# Shaping a minibinder to a DUF1659 domain

The site on this DUF1659 domain-containing protein from Aliicoccus persicus posed a problem of mixed chemistry. Aliphatic side chains and a tyrosine lay among charged and polar groups, spread over a helix, a strand and adjoining loops. A binder had to cover the greasy parts without stranding polar groups away from water. The starting point was a helical minibinder of 93 residues. All complexes described here were modeled, and all binding outcomes are predictions rather than measurements.

Target sequence: MLFKTSARFYFYELNEEGQERQRMRSIANVDVSADDQAITDLANVYEALTNDLYHLVEKQETSLLAR

Starting binder sequence: SDIKELKKLFKEFKKMLKNGASRRDILMTFLKMVYVAAKLSTKEAKKIIFKGADKADKTKDKKLAILVEQFKNVAKIFSEDVLKNMLDIVESQ

## Design 1: V90Y

The predicted affinity conferred by V90Y trailed that of the starting design. Val90, in the binder's fifth helix, had rested against the target's Leu49, a simple pairing of aliphatic groups. With tyrosine there, the binder could not be placed reliably. The larger ring may have been hard to accommodate, and the edit was dropped.

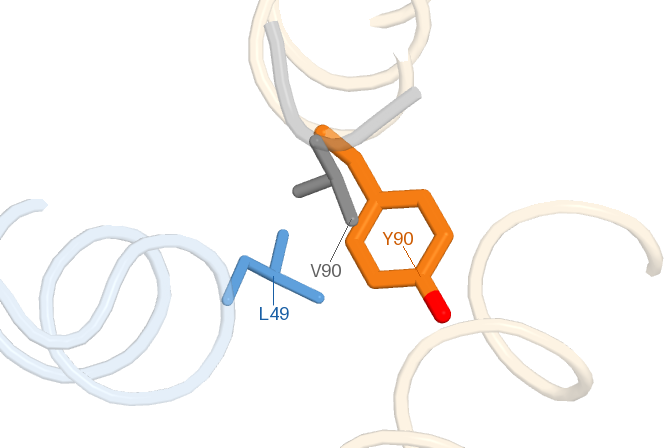
V90Y beside target Leu49, with the old side chain gray, the new one orange and target residues blue. The close-ups each come from a single predicted structure, whose polar contacts are dashed; the description keeps to bonds found in a majority of the models.

## Design 2: F71H, V82I, M86D, I89V

Following F71H, V82I, M86D and I89V, the modeled complex was far less stable than the starting one, and no dependable binding arrangement emerged. Phe71, in binder helix 4, had covered target Val45. In helix 5, Val82 had met the target's Ile27, Val30 and Leu42, Met86 its Val45, Tyr46 and Leu49, and Ile89 its Arg25 and Tyr46. Burying aspartate in methionine's greasy setting would be costly, but no edit was isolated, and none was kept.

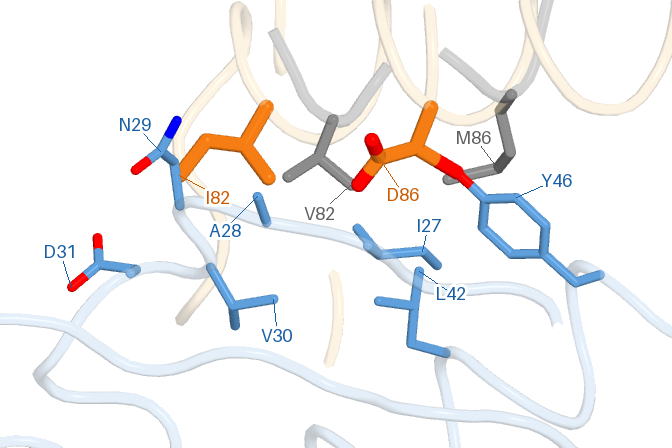
V82I and M86D with target Ile27, Val30, Leu42, Tyr46 and nearby residues.

## Design 3: F78R

When F78R was assessed, the binder was predicted to underperform the starting design. Phe78, in the loop between binder helices 4 and 5, had nestled among target Val30, Ala34, Ala38, Ile39 and Leu42. The arginine version had no trustworthy placement, plausibly because this hydrocarbon patch offered nothing to replace the water around a charged group. Phenylalanine stayed.

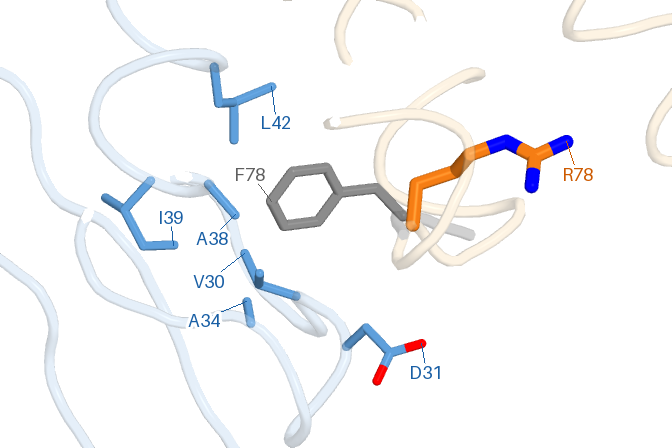
F78R among target Val30, Asp31, Ala34, Ala38, Ile39 and Leu42.

## Design 4: I77Y

The predicted affinity conferred by I77Y far exceeded that of the starting design. Ile77, at the end of binder helix 4, had touched target Ala34 and Ala38. Tyrosine kept both, extended over Asp31 and Ser33, and formed a backbone-to-backbone hydrogen bond with Asp31. Small target side chains probably left room for a broad ring to lie close.

Elsewhere, binder Arg24 and Leu27 settled against target Leu49. Binder Leu67 moved from target Ala48 to Val45, while binder Val74 left target Asp41 and Leu42. This became the best design so far.

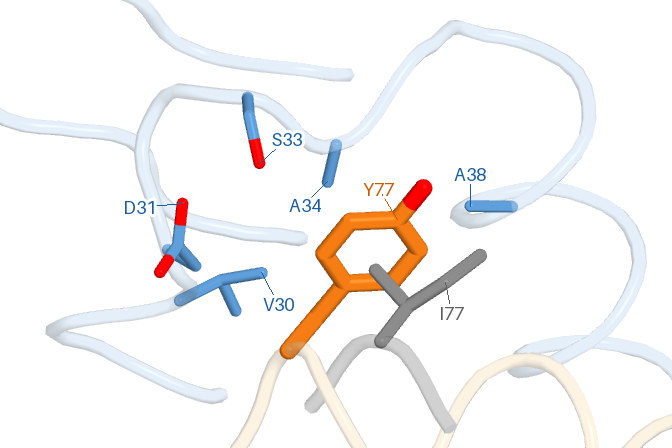
I77Y with target Val30, Asp31, Ser33, Ala34 and Ala38.

## Design 5: V90W

Following V90W, the modeled complex was less stable than that of the best design so far. Tryptophan touched the same target residues that valine now did, Tyr46 and Leu49. Nearby, binder Met86 gained target Leu42 but lost Ile27 and a backbone hydrogen bond to Tyr46. Together with the tyrosine result, this suggested that a big ring at position 90 disturbed the fit without reaching new partners. Valine was retained.

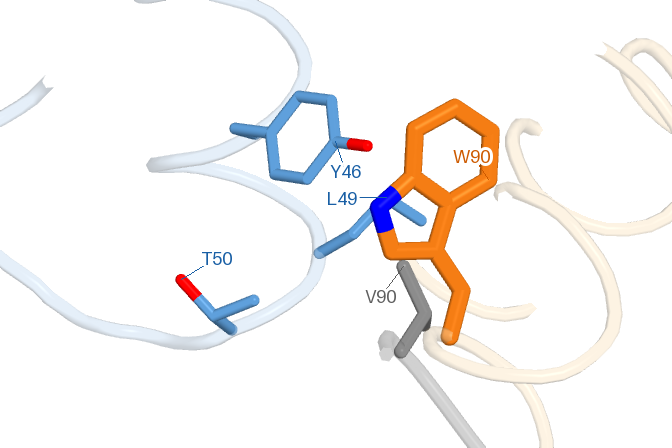
V90W beside target Tyr46, Leu49 and Thr50.

## Design 6: L27F, L67H, L87D, V90Q

With L27F, L67H, L87D and V90Q, the binder was predicted to fall far short of the best design so far, and its position on the target was uncertain. Binder Leu27, in helix 2, had lain against target Leu49, and Leu67, in helix 4, against Asn44 and Val45. In helix 5, Leu87 had only grazed target Tyr46, while Val90 had met Tyr46 and Leu49. Introducing polar groups and a bulky ring together could have spoiled these contacts in several ways. All were discarded.

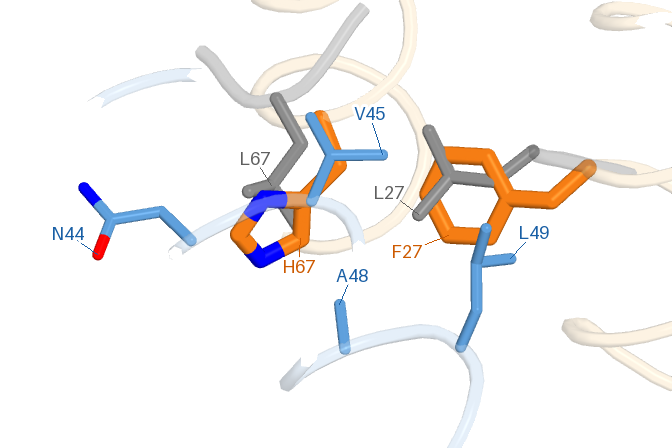
L67H and L27F near target Asn44, Val45, Ala48 and Leu49.

## Design 7: L27F

The predicted affinity conferred by L27F alone was far below that of the best design so far. Binder Leu27's contact with target Leu49 gave way to an unresolved binding arrangement. Both leucine and phenylalanine are hydrophobic, so the likely difficulty was the size and rigid shape of the ring. Leucine stayed, and this edit by itself could have accounted for the setback in design 6.

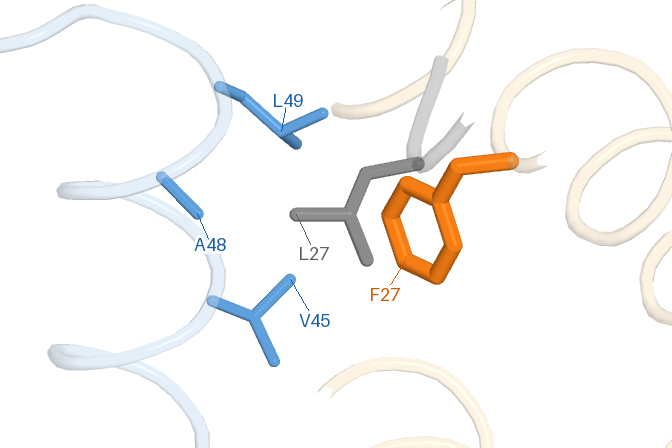
L27F facing target Val45, Ala48 and Leu49.

## Design 8: L27F, F71P, Y77A, V82A

Following L27F, F71P, Y77A and V82A, the modeled complex was far less stable than that of the best design so far, with no reliable docking geometry. Besides repeating the ring opposite target Leu49, the edits removed the binder side chains covering target Leu42 and Val45 (Phe71) and the Asp31 to Ala38 patch (Tyr77), and shortened Val82 beside target Asn29. Proline could also have distorted helix 4. Since L27F was damaging alone, little could be learned about the others, and none was kept.

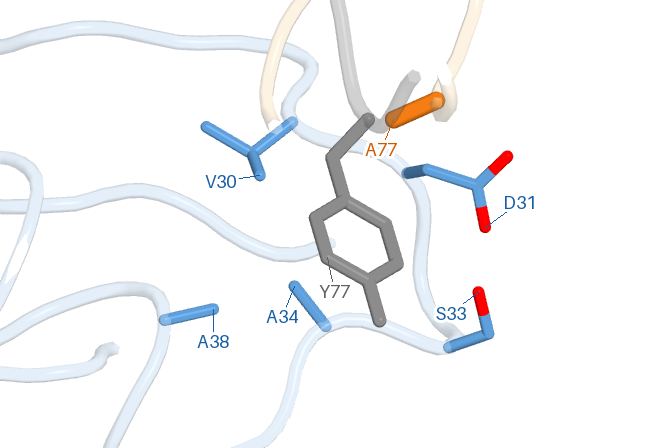
Y77A, with the variant laid onto the earlier design's pose, near target Val30, Asp31, Ser33, Ala34 and Ala38.

## Design 9: L27I, F71G, F78E

Assessment of L27I, F71G and F78E predicted a binder that greatly underperformed the best design so far. Each edited binder position loosened its hold. Ile27 merely brushed target Ala48 and Leu49, Gly71 hardly reached Val45, and Glu78 skimmed Val30 and Leu42, which phenylalanine had covered. A new hydrogen bond from binder Asn73 to target Asp41 evidently did not compensate. Lost hydrophobic burial was a reasonable explanation for the group, which was set aside.

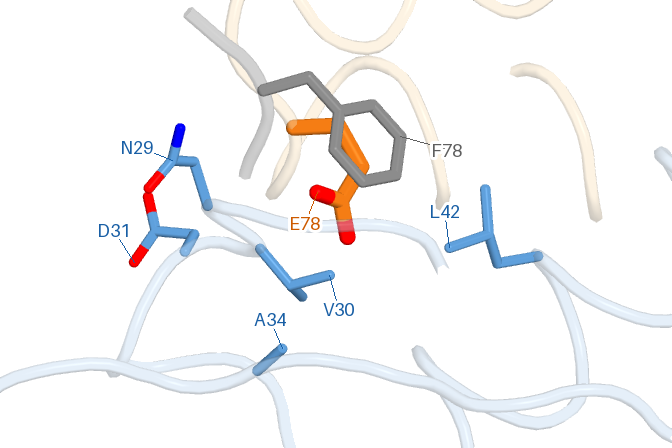
F78E with target Asn29, Val30, Asp31, Ala34 and Leu42.

## Design 10: V82P

The predicted affinity conferred by V82P exceeded that of the best design so far. Val82, early in binder helix 5, had leaned on target Asn29, whereas proline only lightly touched Ile27, Ala28 and Asn29. Binder Phe78 gained target Ile27, but Met86's backbone hydrogen bond and Val90's contact, both with target Tyr46, disappeared.

These contacts did not explain the gain. Proline is often well suited to the first turn of a helix and may have steadied the backbone there. The edit was carried forward.

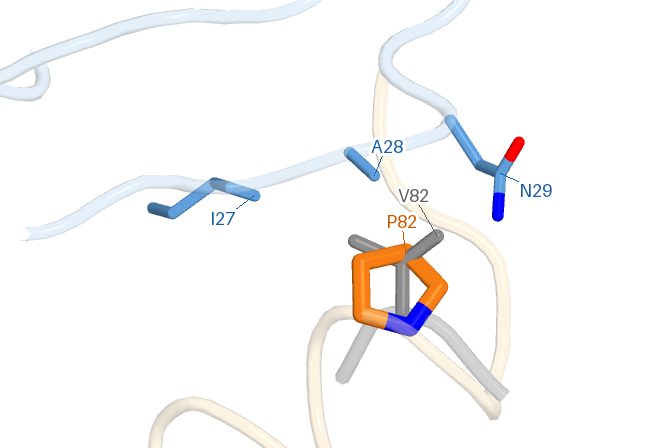
V82P beside target Ile27, Ala28 and Asn29.

## Design 11: L6S, K47N, L87I, I89T

Following L6S, K47N, L87I and I89T, the modeled complex was more stable than that of the best design so far. Binder positions 6, 47 and 87, in helices 1, 3 and 5, had no persistent target contact before or after. Ile89 had pressed against target Arg25, while the smaller, polar threonine just grazed Arg25 and Tyr46. Binder Phe78 also lost target Ile27. The interface offered no clear reason for the improvement, and the edits were adopted together.

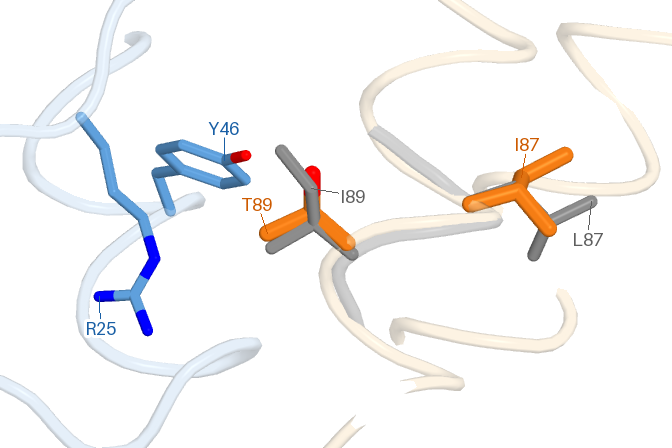
I89T and L87I near target Arg25 and Tyr46.

## Design 12: L27Y

When L27Y was assessed, the binder was predicted to do far worse than the best design so far. As with phenylalanine, replacing the binder leucine opposite target Leu49 left no credible placement. Tyrosine brought similar bulk plus a hydroxyl needing a partner, strengthening the inference that this position had little room for a ring. Leu27 remained.

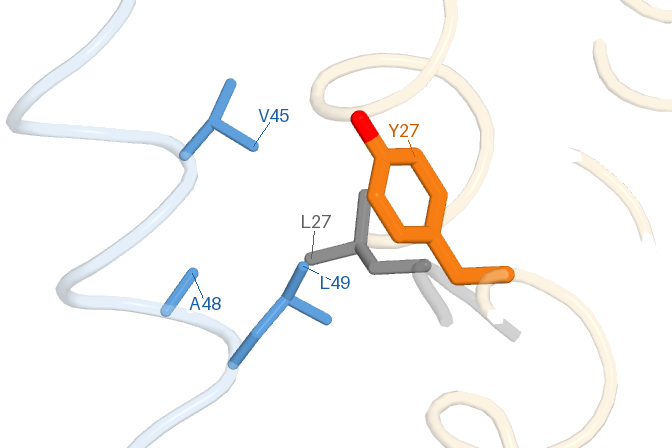
L27Y facing target Val45, Ala48 and Leu49.

## Design 13: M28F, A75S, F78L

The predicted affinity conferred by M28F, A75S and F78L surpassed that of the best design so far. In binder helix 2, Phe28 met target Leu49 as methionine had. Position 75, in helix 4, made no lasting target contact either way. Leu78 preserved phenylalanine's contacts with target Val30 and Leu42, so that patch did not appear to require an aromatic partner.

Binder Met86 gained target Leu42, and Thr89 settled against target Arg25 and hydrogen-bonded to Tyr46, although binder Leu67 lost target Val45. A subtle reseating of helix 5 may have helped, but no single edit could be credited. This became the best design so far.

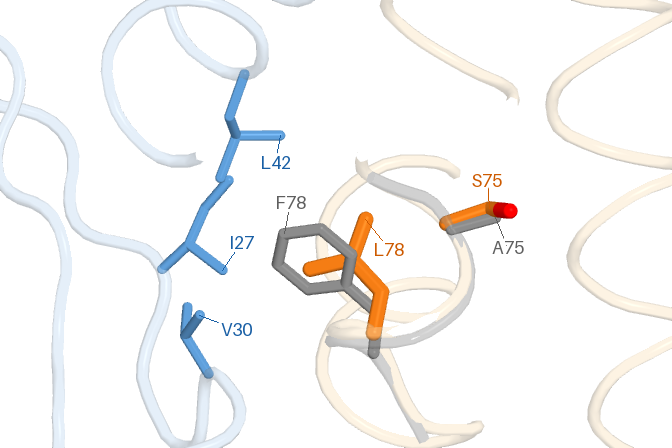
F78L and A75S with target Ile27, Val30 and Leu42.

## Design 14: L27F

Following L27F in this newer background, the modeled complex was far less stable than that of the best design so far. This time the ring could be placed, and it touched target Val45 as well as Leu49. However, binder Arg24 stopped resting on target Leu49, Phe71 lost Val45, and Leu67 slid from Asn44 to Ala48. New contacts, including a hydrogen bond from binder Asn85 to target Tyr46, did not make up the difference. The ring seemed to win its place by displacing its neighbors, and it was not kept.

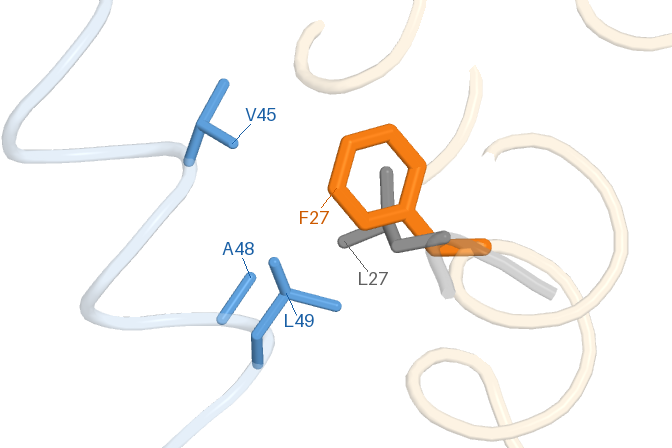
L27F with target Val45, Ala48 and Leu49.

## Design 15: V74A

With V74A, the binder was predicted to perform about like the best design so far. Valine, in binder helix 4, had touched target Ala38, and alanine met Leu42 instead. Binder Phe71 gained target Leu42 as Met86 lost it, Thr89 drew against target Tyr46, and Gln93 lost its hydrogen bond to the backbone of target Thr50. These exchanges apparently balanced out, so valine stayed.

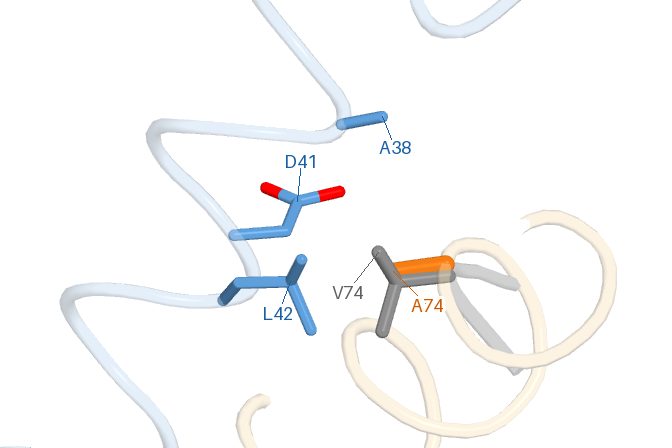
V74A near target Ala38, Asp41 and Leu42.

## Design 16: S6L, F10Y, I66K, N85K

The predicted affinity conferred by S6L, F10Y, I66K and N85K roughly equaled that of the best design so far. Binder positions 6 and 10, in helix 1, and 66, in helix 4, remained without steady target contacts. In helix 5, Lys85 skirted target Ser26 and Tyr46 just as asparagine had, probably leaving its charge in water. Such peripheral changes appeared to be tolerated, but none was carried forward.

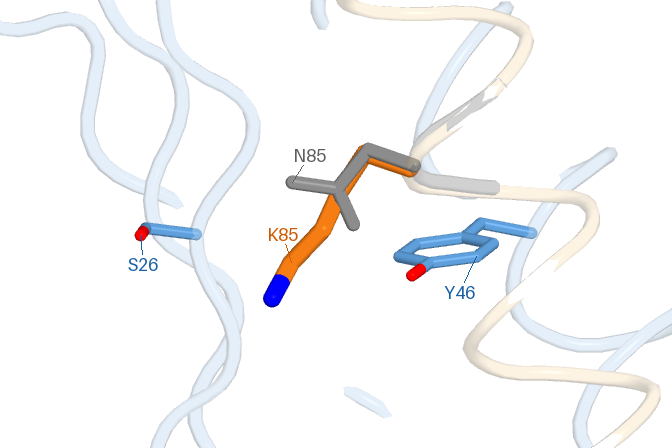
N85K beside target Ser26 and Tyr46.

## Design 17: Y77F

Following Y77F, the modeled complex was about as stable as that of the best design so far. Binder Phe77 kept tyrosine's contacts with target Asp31, Ser33, Ala34 and Ala38, along with the hydrogen bond to Asp31, which joined the two backbones and needed no hydroxyl. The earlier gain from I77Y therefore seemed to come from the ring. With no advantage to the swap, tyrosine remained.

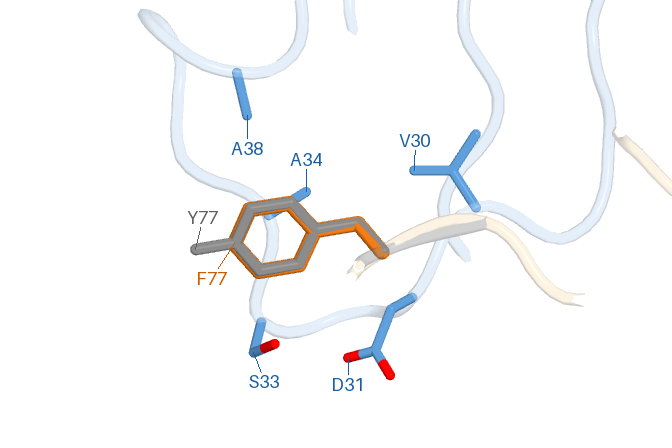
Y77F with target Val30, Asp31, Ser33, Ala34 and Ala38.

## Design 18: F28K, Y77F, N85K, T89V

Assessment of F28K, Y77F, N85K and T89V predicted a binder on a par with the best design so far. Binder Lys28 had only a glancing contact with target Leu49, Phe77 again preserved tyrosine's interactions, and Lys85 brushed target Ser26. Val89 stayed against target Arg25 but lacked the hydroxyl to bond with Tyr46. Neither that bond nor the ring at 28 appeared essential, although new contacts of binder Leu67 with target Ala48 and Val74 with target Leu42 might have offset their loss. The edits were not adopted.

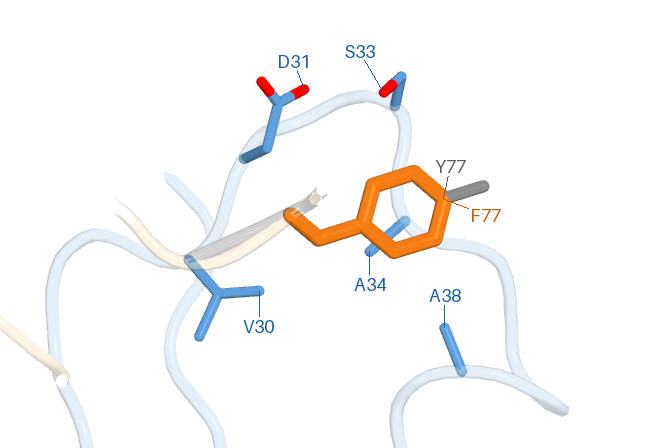
Y77F alongside target Val30, Asp31, Ser33, Ala34 and Ala38.

## What this target wants from a binder

The best overall was design 13, which carried L6S, M28F, K47N, A75S, I77Y, F78L, V82P, L87I and I89T. Its interface was modeled with confidence, and it was predicted to bind far better than the starting design.

Final binder sequence: SDIKESKKLFKEFKKMLKNGASRRDILFTFLKMVYVAAKLSTKEAKNIIFKGADKADKTKDKKLAILVEQFKNVSKYLSEDPLKNMIDTVESQ

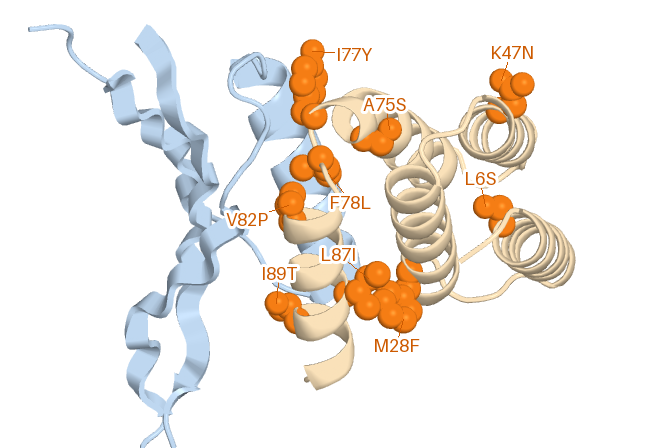
The whole final complex, with the target pale blue, the binder pale orange and side chains that differ from the start as orange spheres.

The predictions favored an aromatic ring at binder position 77, either tyrosine or phenylalanine, over target Asp31, Ser33, Ala34 and Ala38, with a backbone hydrogen bond to Asp31. Next door, position 78 suited a hydrophobic side chain such as leucine or phenylalanine against target Val30 and Leu42. Proline was favored at 82, perhaps for its backbone shape.

Around target Leu49, they favored modest aliphatic side chains, leucine at binder position 27 and valine at 90, with Arg24 bonding to the target backbone. Binder Phe71 covered target Val45, and Met86 covered Ile27, Leu42 and Tyr46, though both were changed only alongside other edits. Binder positions 28, 74, 85 and 89 appeared more forgiving.

The predictions argued against aromatic rings at 27 and 90, charge at 78 and, less conclusively, stripping the hydrophobic side chains from 71 and 86. Overall, they favored a ring where the target's side chains were small, and compact hydrophobic groups where space seemed tight.